Scientist: What are we starting from, and how does it sit?

Colleague: An 88-residue minibinder against a Helicobacter DNA-binding protein of the MmcQ/YjbR family. Every structure and outcome here is computed, with nothing measured in a lab.

Target: MKIFKSQNAKNLCIYAKEKYGDELEFLWKKSKNAILRKKKSKKWYAAFCVIDKTQLGLQEEGLVEIVNLKLDPQDVLAFVDNQKCFKAYHMNKKHWISILLEGDTLSLQELCGFLDESYALA

Starting binder: SLDLFSPEELAELRARIEEIIRARDSGEEISEEEFEERIRKAFREIVRRRLQREASGEVEVSEEQSQQDKRKRRAYFANPDALIALLQ

On binder helix 2, R40, R44 and R48 form salt bridges with an acidic patch, target D72, D75 and E117. On helix 3, R74 and F77 lie against target F79 and F114. This design is our first template, the best so far against which each variant is compared.

Scientist: Binder R74 also pairs with target D81 and hydrogen-bonds to the F79 backbone. Which way does R74I move binding?

Colleague: Sharply downward in the prediction, with no reliable bound arrangement. This template may depend on those polar links, which isoleucine cannot make.

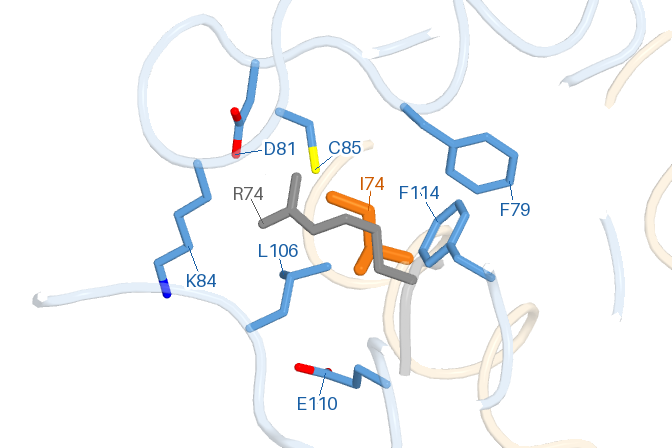
R74I near target F79, D81 and F114, with the old side chain gray, the new one orange and target residues blue. Here and below, any dashes link polar atoms that lie close in one sampled model; only those that persist from model to model count as bonds in the text.

Scientist: Binder R48 pairs with target D72 and D75, and L51 touches target A78. Is binding lost or gained with R48K, L51M and R74K together?

Colleague: Predicted binding declines steeply, leaving the placement uncertain. Both charges survive, so charge alone seems insufficient, but no single edit can be blamed.

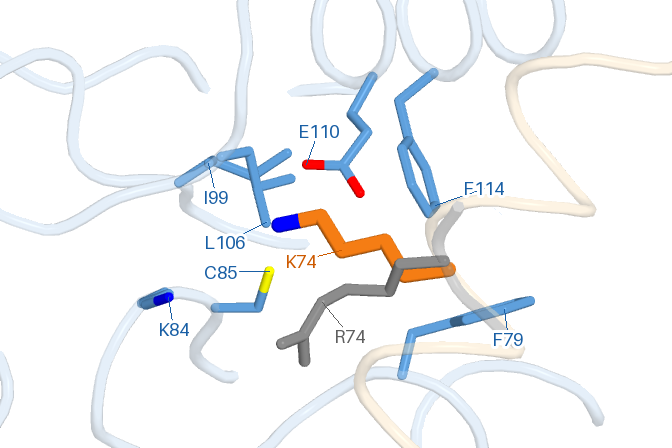
R74K, overlaid on the template's pose, near target F79, L106 and F114.

Scientist: Binder R73 touches target A78 and F79, hydrogen-bonding to the former's backbone. Does R73I tighten or loosen binding?

Colleague: It loosens it greatly, going by the model, which finds no convincing fit. Losing that hydrogen bond may contribute.

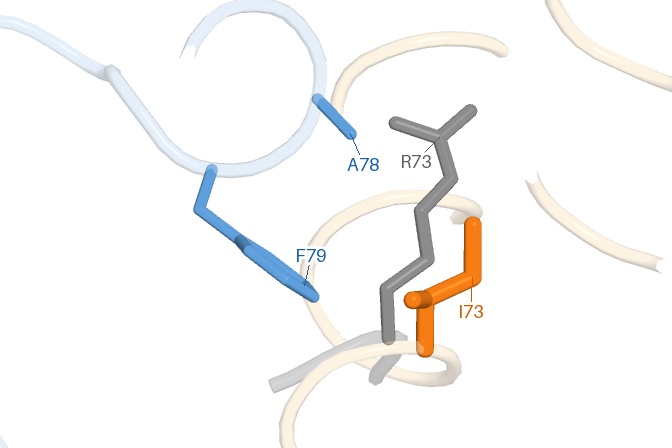
R73I beside target A78 and F79.

Scientist: Binder V47 grazes target A78, R48 meets the acidic patch, and the binder's own A78 touches target E110. Verdict on V47Y, R48E and A78V?

Colleague: Strongly detrimental, as predicted, with no dependable docking. Glutamate could repel the patch, or the larger side chains could crowd the interface.

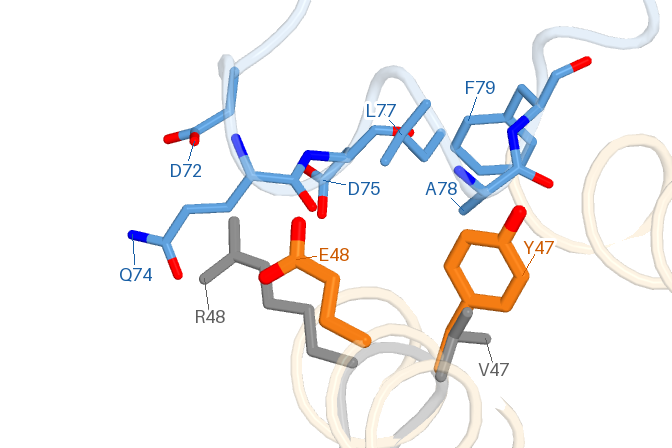
R48E and V47Y, overlaid on the template's pose, near target D72, D75 and A78.

Scientist: Binder E37 sits near target E117, another negative charge. How does the E37H variant bind compared with the template?

Colleague: It is predicted to bind more tightly, and becomes the template. Histidine hydrogen-bonds to target E117 and touches A120 and L121, probably replacing repulsion with attraction. Meanwhile binder R44 gains a salt bridge to target D72, and R48 loses its bridges.

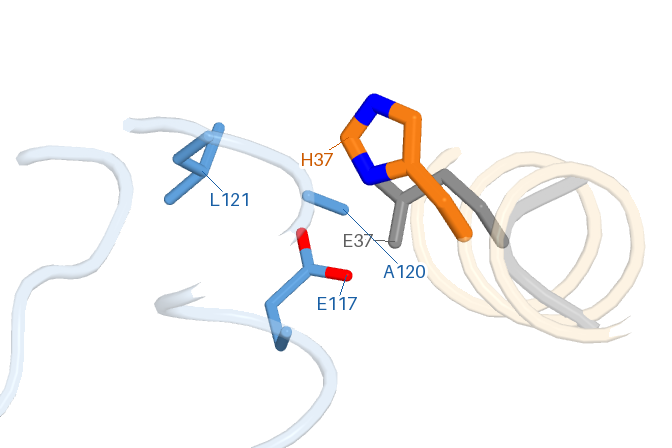
E37H among target E117, A120 and L121.

Scientist: Binder E60, in a loop, has no lasting target contact. Does E60Q improve binding, or is it a liability?

Colleague: Neither; it's modelled as neutral, so the template stays. Glutamine makes no lasting contact either.

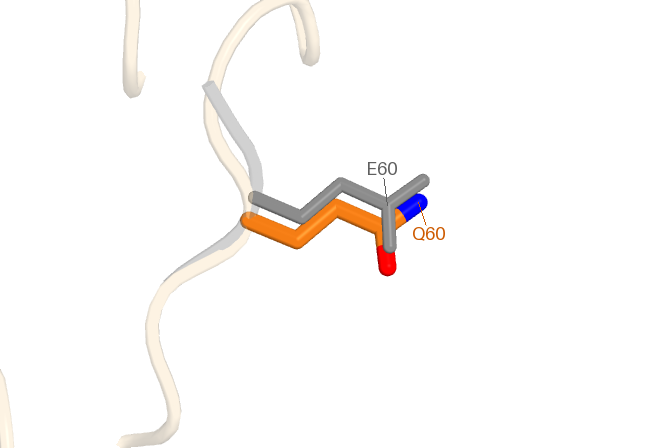
E60Q, with no target residue close enough to draw.

Scientist: Binder R48 now touches target Q74, K70 hydrogen-bonds to the target V80 backbone, and R74 still pairs with target D81. Which way does binding move with R48K, K70M and R74I?

Colleague: Upward: predicted binding improves, and all three enter the template. K48 still touches target Q74, M70 meets F79 and D81, and I74 rests on F79, L106 and F114. Nonpolar side chains plausibly suit this hydrophobic patch, though no edit is isolated. R74I alone hurt the starting design, so its effect seems to depend on the surrounding sequence.

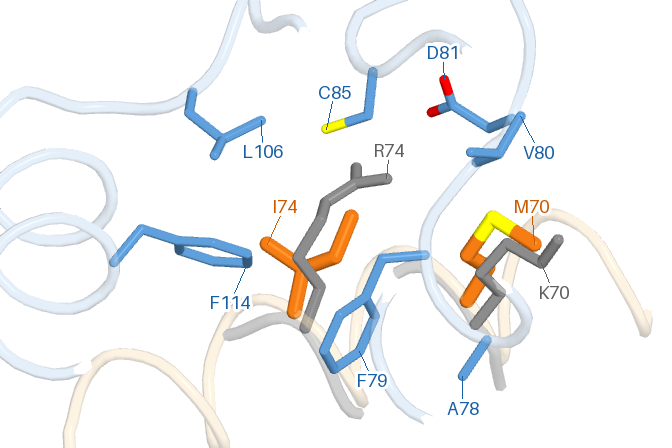
R74I and K70M near target F79, D81, L106 and F114.

Scientist: Binder R73 now only brushes target F79. Is binding lost, kept or gained with R73M?

Colleague: Much of the predicted binding is lost. Methionine brushes F79 too, while distant binder E33 loses its contacts with target Y119 and A120. The local contacts don't explain the drop.

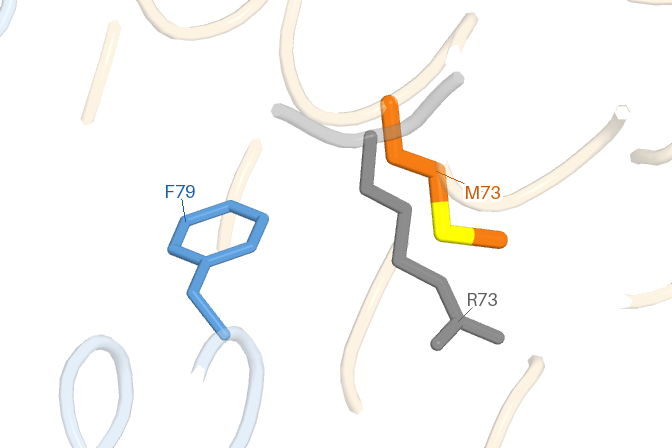
R73M beside target F79.

Scientist: Binder I74 rests on target F79, L106 and F114. With I74M, is binding tightened or loosened?

Colleague: Seemingly neither, in the model. Methionine keeps F79 and trades the others for target D81. The template retains isoleucine.

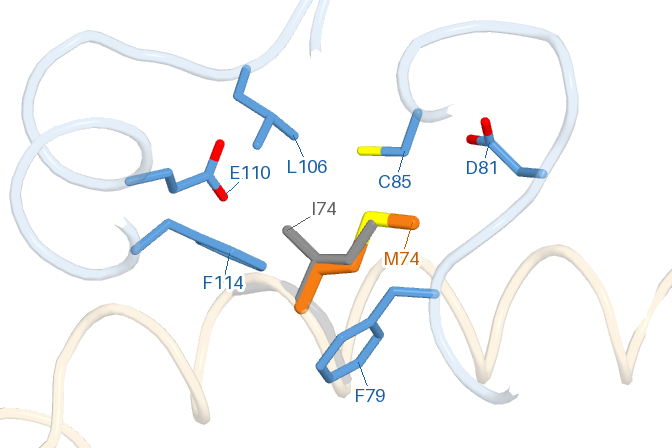
I74M near target F79, D81, L106 and F114.

Scientist: Binder E33 touches target Y119 and A120, hydrogen-bonding to the latter's backbone. Verdict on E33I?

Colleague: Beneficial in the prediction, and carried forward. Isoleucine nestles against target K19, Y20, D116 and A120, and that packing apparently outweighs the lost hydrogen bond.

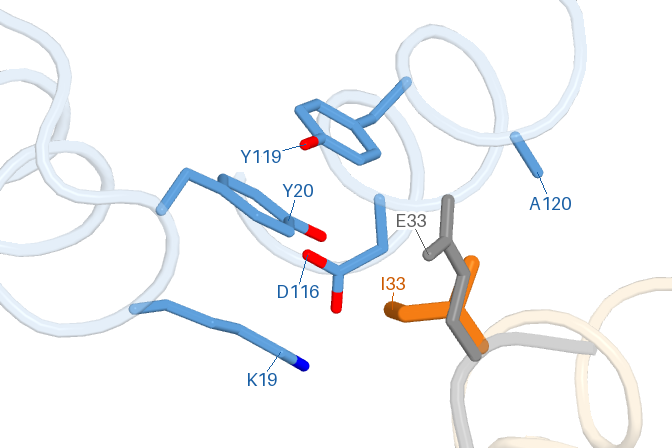
E33I among target K19, Y20, D116, Y119 and A120.

Scientist: Binder H37 hydrogen-bonds to target E117, while I74 and F77 cover target F79 and F114. How does a variant with H37L, I74L and F77L compare with the template?

Colleague: It is expected to bind far more weakly, and cannot be placed reliably. Leucine offers neither histidine's hydrogen bond nor phenylalanine's broad ring, but the three effects can't be separated.

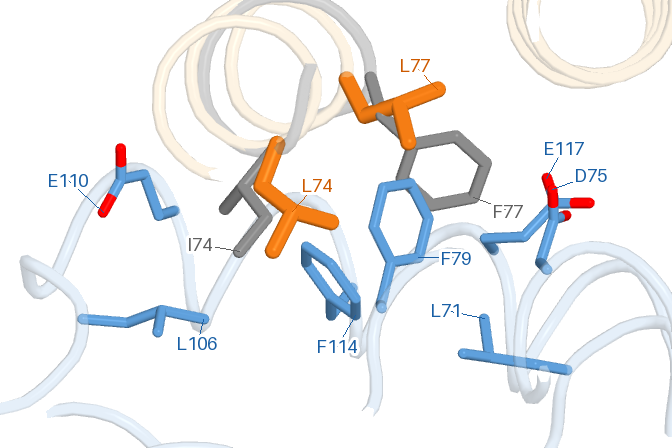
I74L and F77L, overlaid on the template's pose, near target L71, F79 and F114.

Scientist: Binder R40 forms a salt bridge with target E117 and hydrogen-bonds to the G113 backbone. Is R40H an improvement or a liability?

Colleague: A large predicted liability. Histidine hydrogen-bonds to E117 but loses both original links, probably because it is shorter and mostly uncharged.

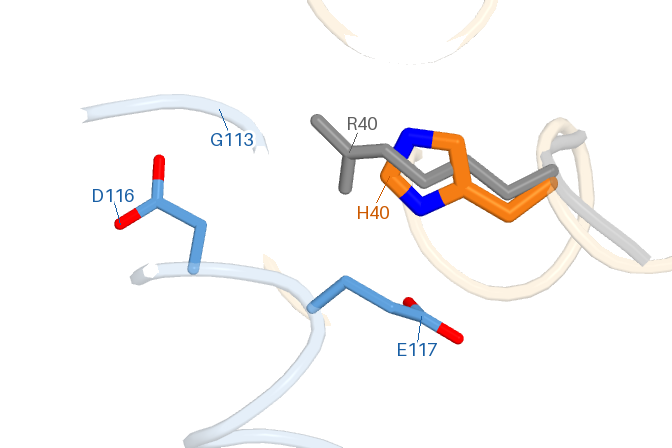
R40H near target G113, D116 and E117.

Scientist: Binder R44 bridges target D72, D75 and E117 and touches Q74. In which direction does R44K take binding?

Colleague: Downward: computed binding deteriorates. Lysine keeps the salt bridges but no longer packs against target D72 and Q74. Arginine's broad, flat tip likely fills this site better.

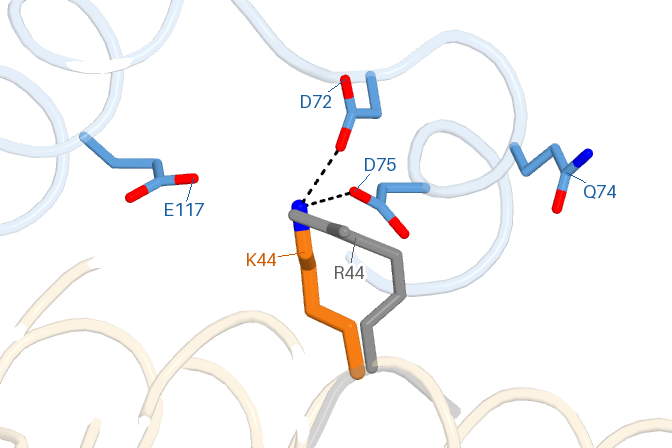
R44K among target D72, Q74, D75 and E117.

Scientist: Binder I33 touches target K19, Y20, D116 and A120. Is binding lost or gained with I33F?

Colleague: Modelled binding falls steeply. Phenylalanine keeps target K19 and Y20 but exchanges D116 and A120 for Y119, suggesting that shape matters as well as hydrophobicity.

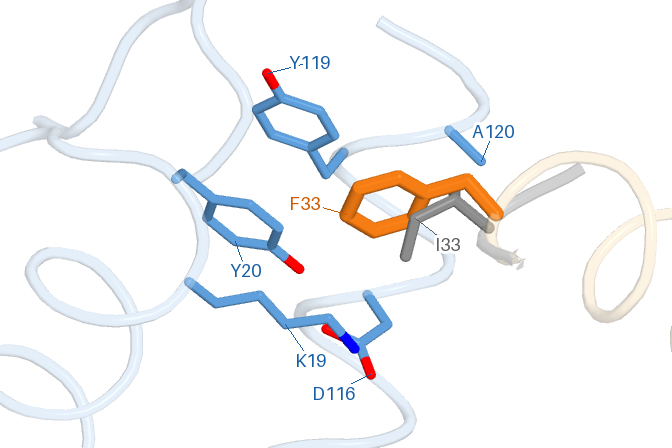
I33F near target K19, Y20, Y119 and A120.

Scientist: With I33 in place, binder I74 still lies on target F79, L106 and F114. Does I74M tighten or loosen binding here?

Colleague: Neither, by the look of the prediction, so the template stands. Methionine again touches target F79 and D81, apparently an even trade.

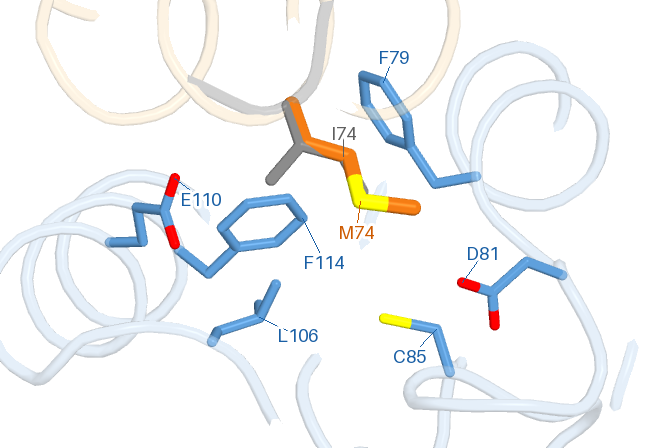
I74M beside target F79, D81, L106 and F114.

Scientist: Back to binder I33, between target K19, Y20, D116 and A120. Verdict on I33K?

Colleague: Predicted to be very detrimental. Lysine touches only target Y119. It gives up the packing, and target K19 may repel it.

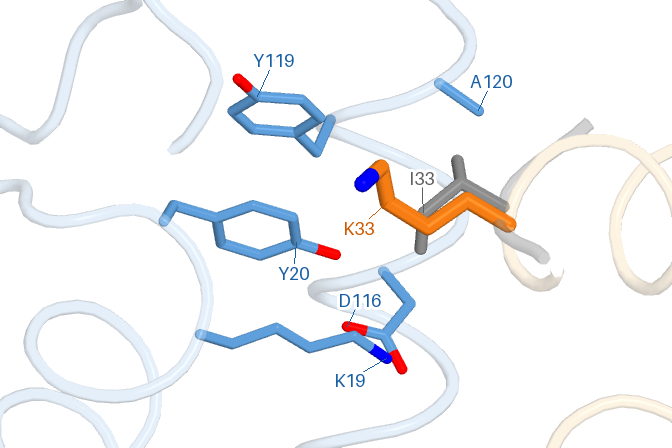
I33K near target K19, Y20, D116 and Y119.

Scientist: Binder I33 occupies that same niche, M70 touches target A78 and F79, and I74 covers the hydrophobic patch. How does restoring their starting residues, with I33E, M70K and I74R, compare?

Colleague: The variant binds far more weakly than the template in the model. K70 hydrogen-bonds to the target backbone and R74 regains target D81, while E33 keeps only target K19 and Y20. Restored polar links seemingly don't make up for the nonpolar trio.

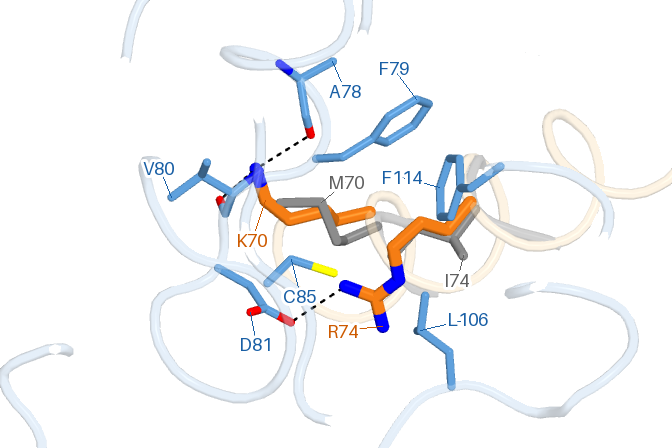
I74R and M70K near target A78, F79, V80 and D81.

Scientist: Binder H37 hydrogen-bonds to target E117, V47 skims target A78, and F77 sits among target L71, D75, F79, F114 and E117. Do H37M, V47A and F77R together help, or are they a liability?

Colleague: They're a severe predicted liability, with no trustworthy bound structure. Burying a charge in place of the ring could be costly, as could losing histidine's hydrogen bond.

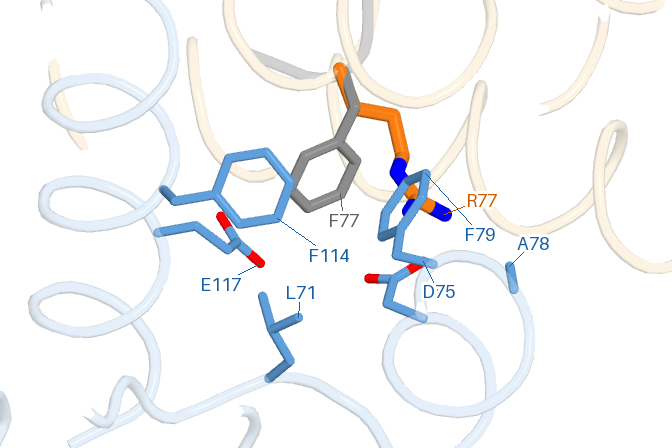
F77R, overlaid on the template's pose, near target L71, F79 and F114.

Scientist: Which design comes out best overall?

Colleague: The one carrying E33I, E37H, R48K, K70M and R74I. It has a confidently modelled interface and is predicted to bind far better than the start.

Final binder: SLDLFSPEELAELRARIEEIIRARDSGEEISEIEFEHRIRKAFREIVKRRLQREASGEVEVSEEQSQQDMRKRIAYFANPDALIALLQ

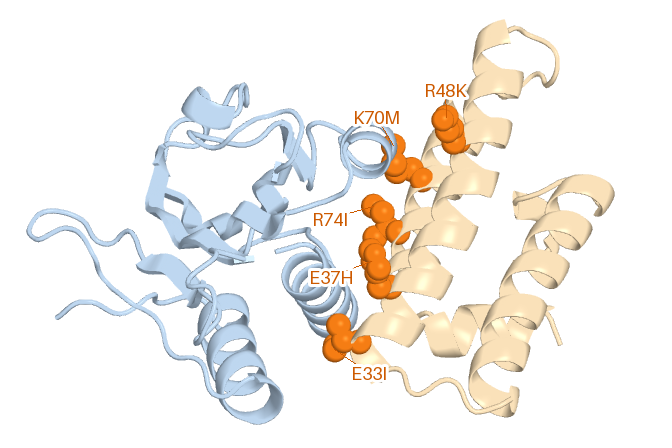
The final complex, with the target pale blue, the binder pale orange and side chains that differ from the start as orange spheres.

Scientist: So what does this target want from a binder?

Colleague: On binder helix 2, the predictions favor arginines at 40 and 44 for the target's acidic patch, and histidine rather than an acid at 37, beside target E117. At 33 they favor compact, nonpolar isoleucine over a ring or either charge.

On helix 3, they favor a nonpolar face around target F79, L106 and F114: methionine at 70, isoleucine or methionine at 74, and phenylalanine at 77. The case for 70 and 77 rests on combined edits.

They argue against shortening the arginines at 40 and 44, making binder R73 nonpolar however light its contact looks, or introducing I74 without the edits that accompany it.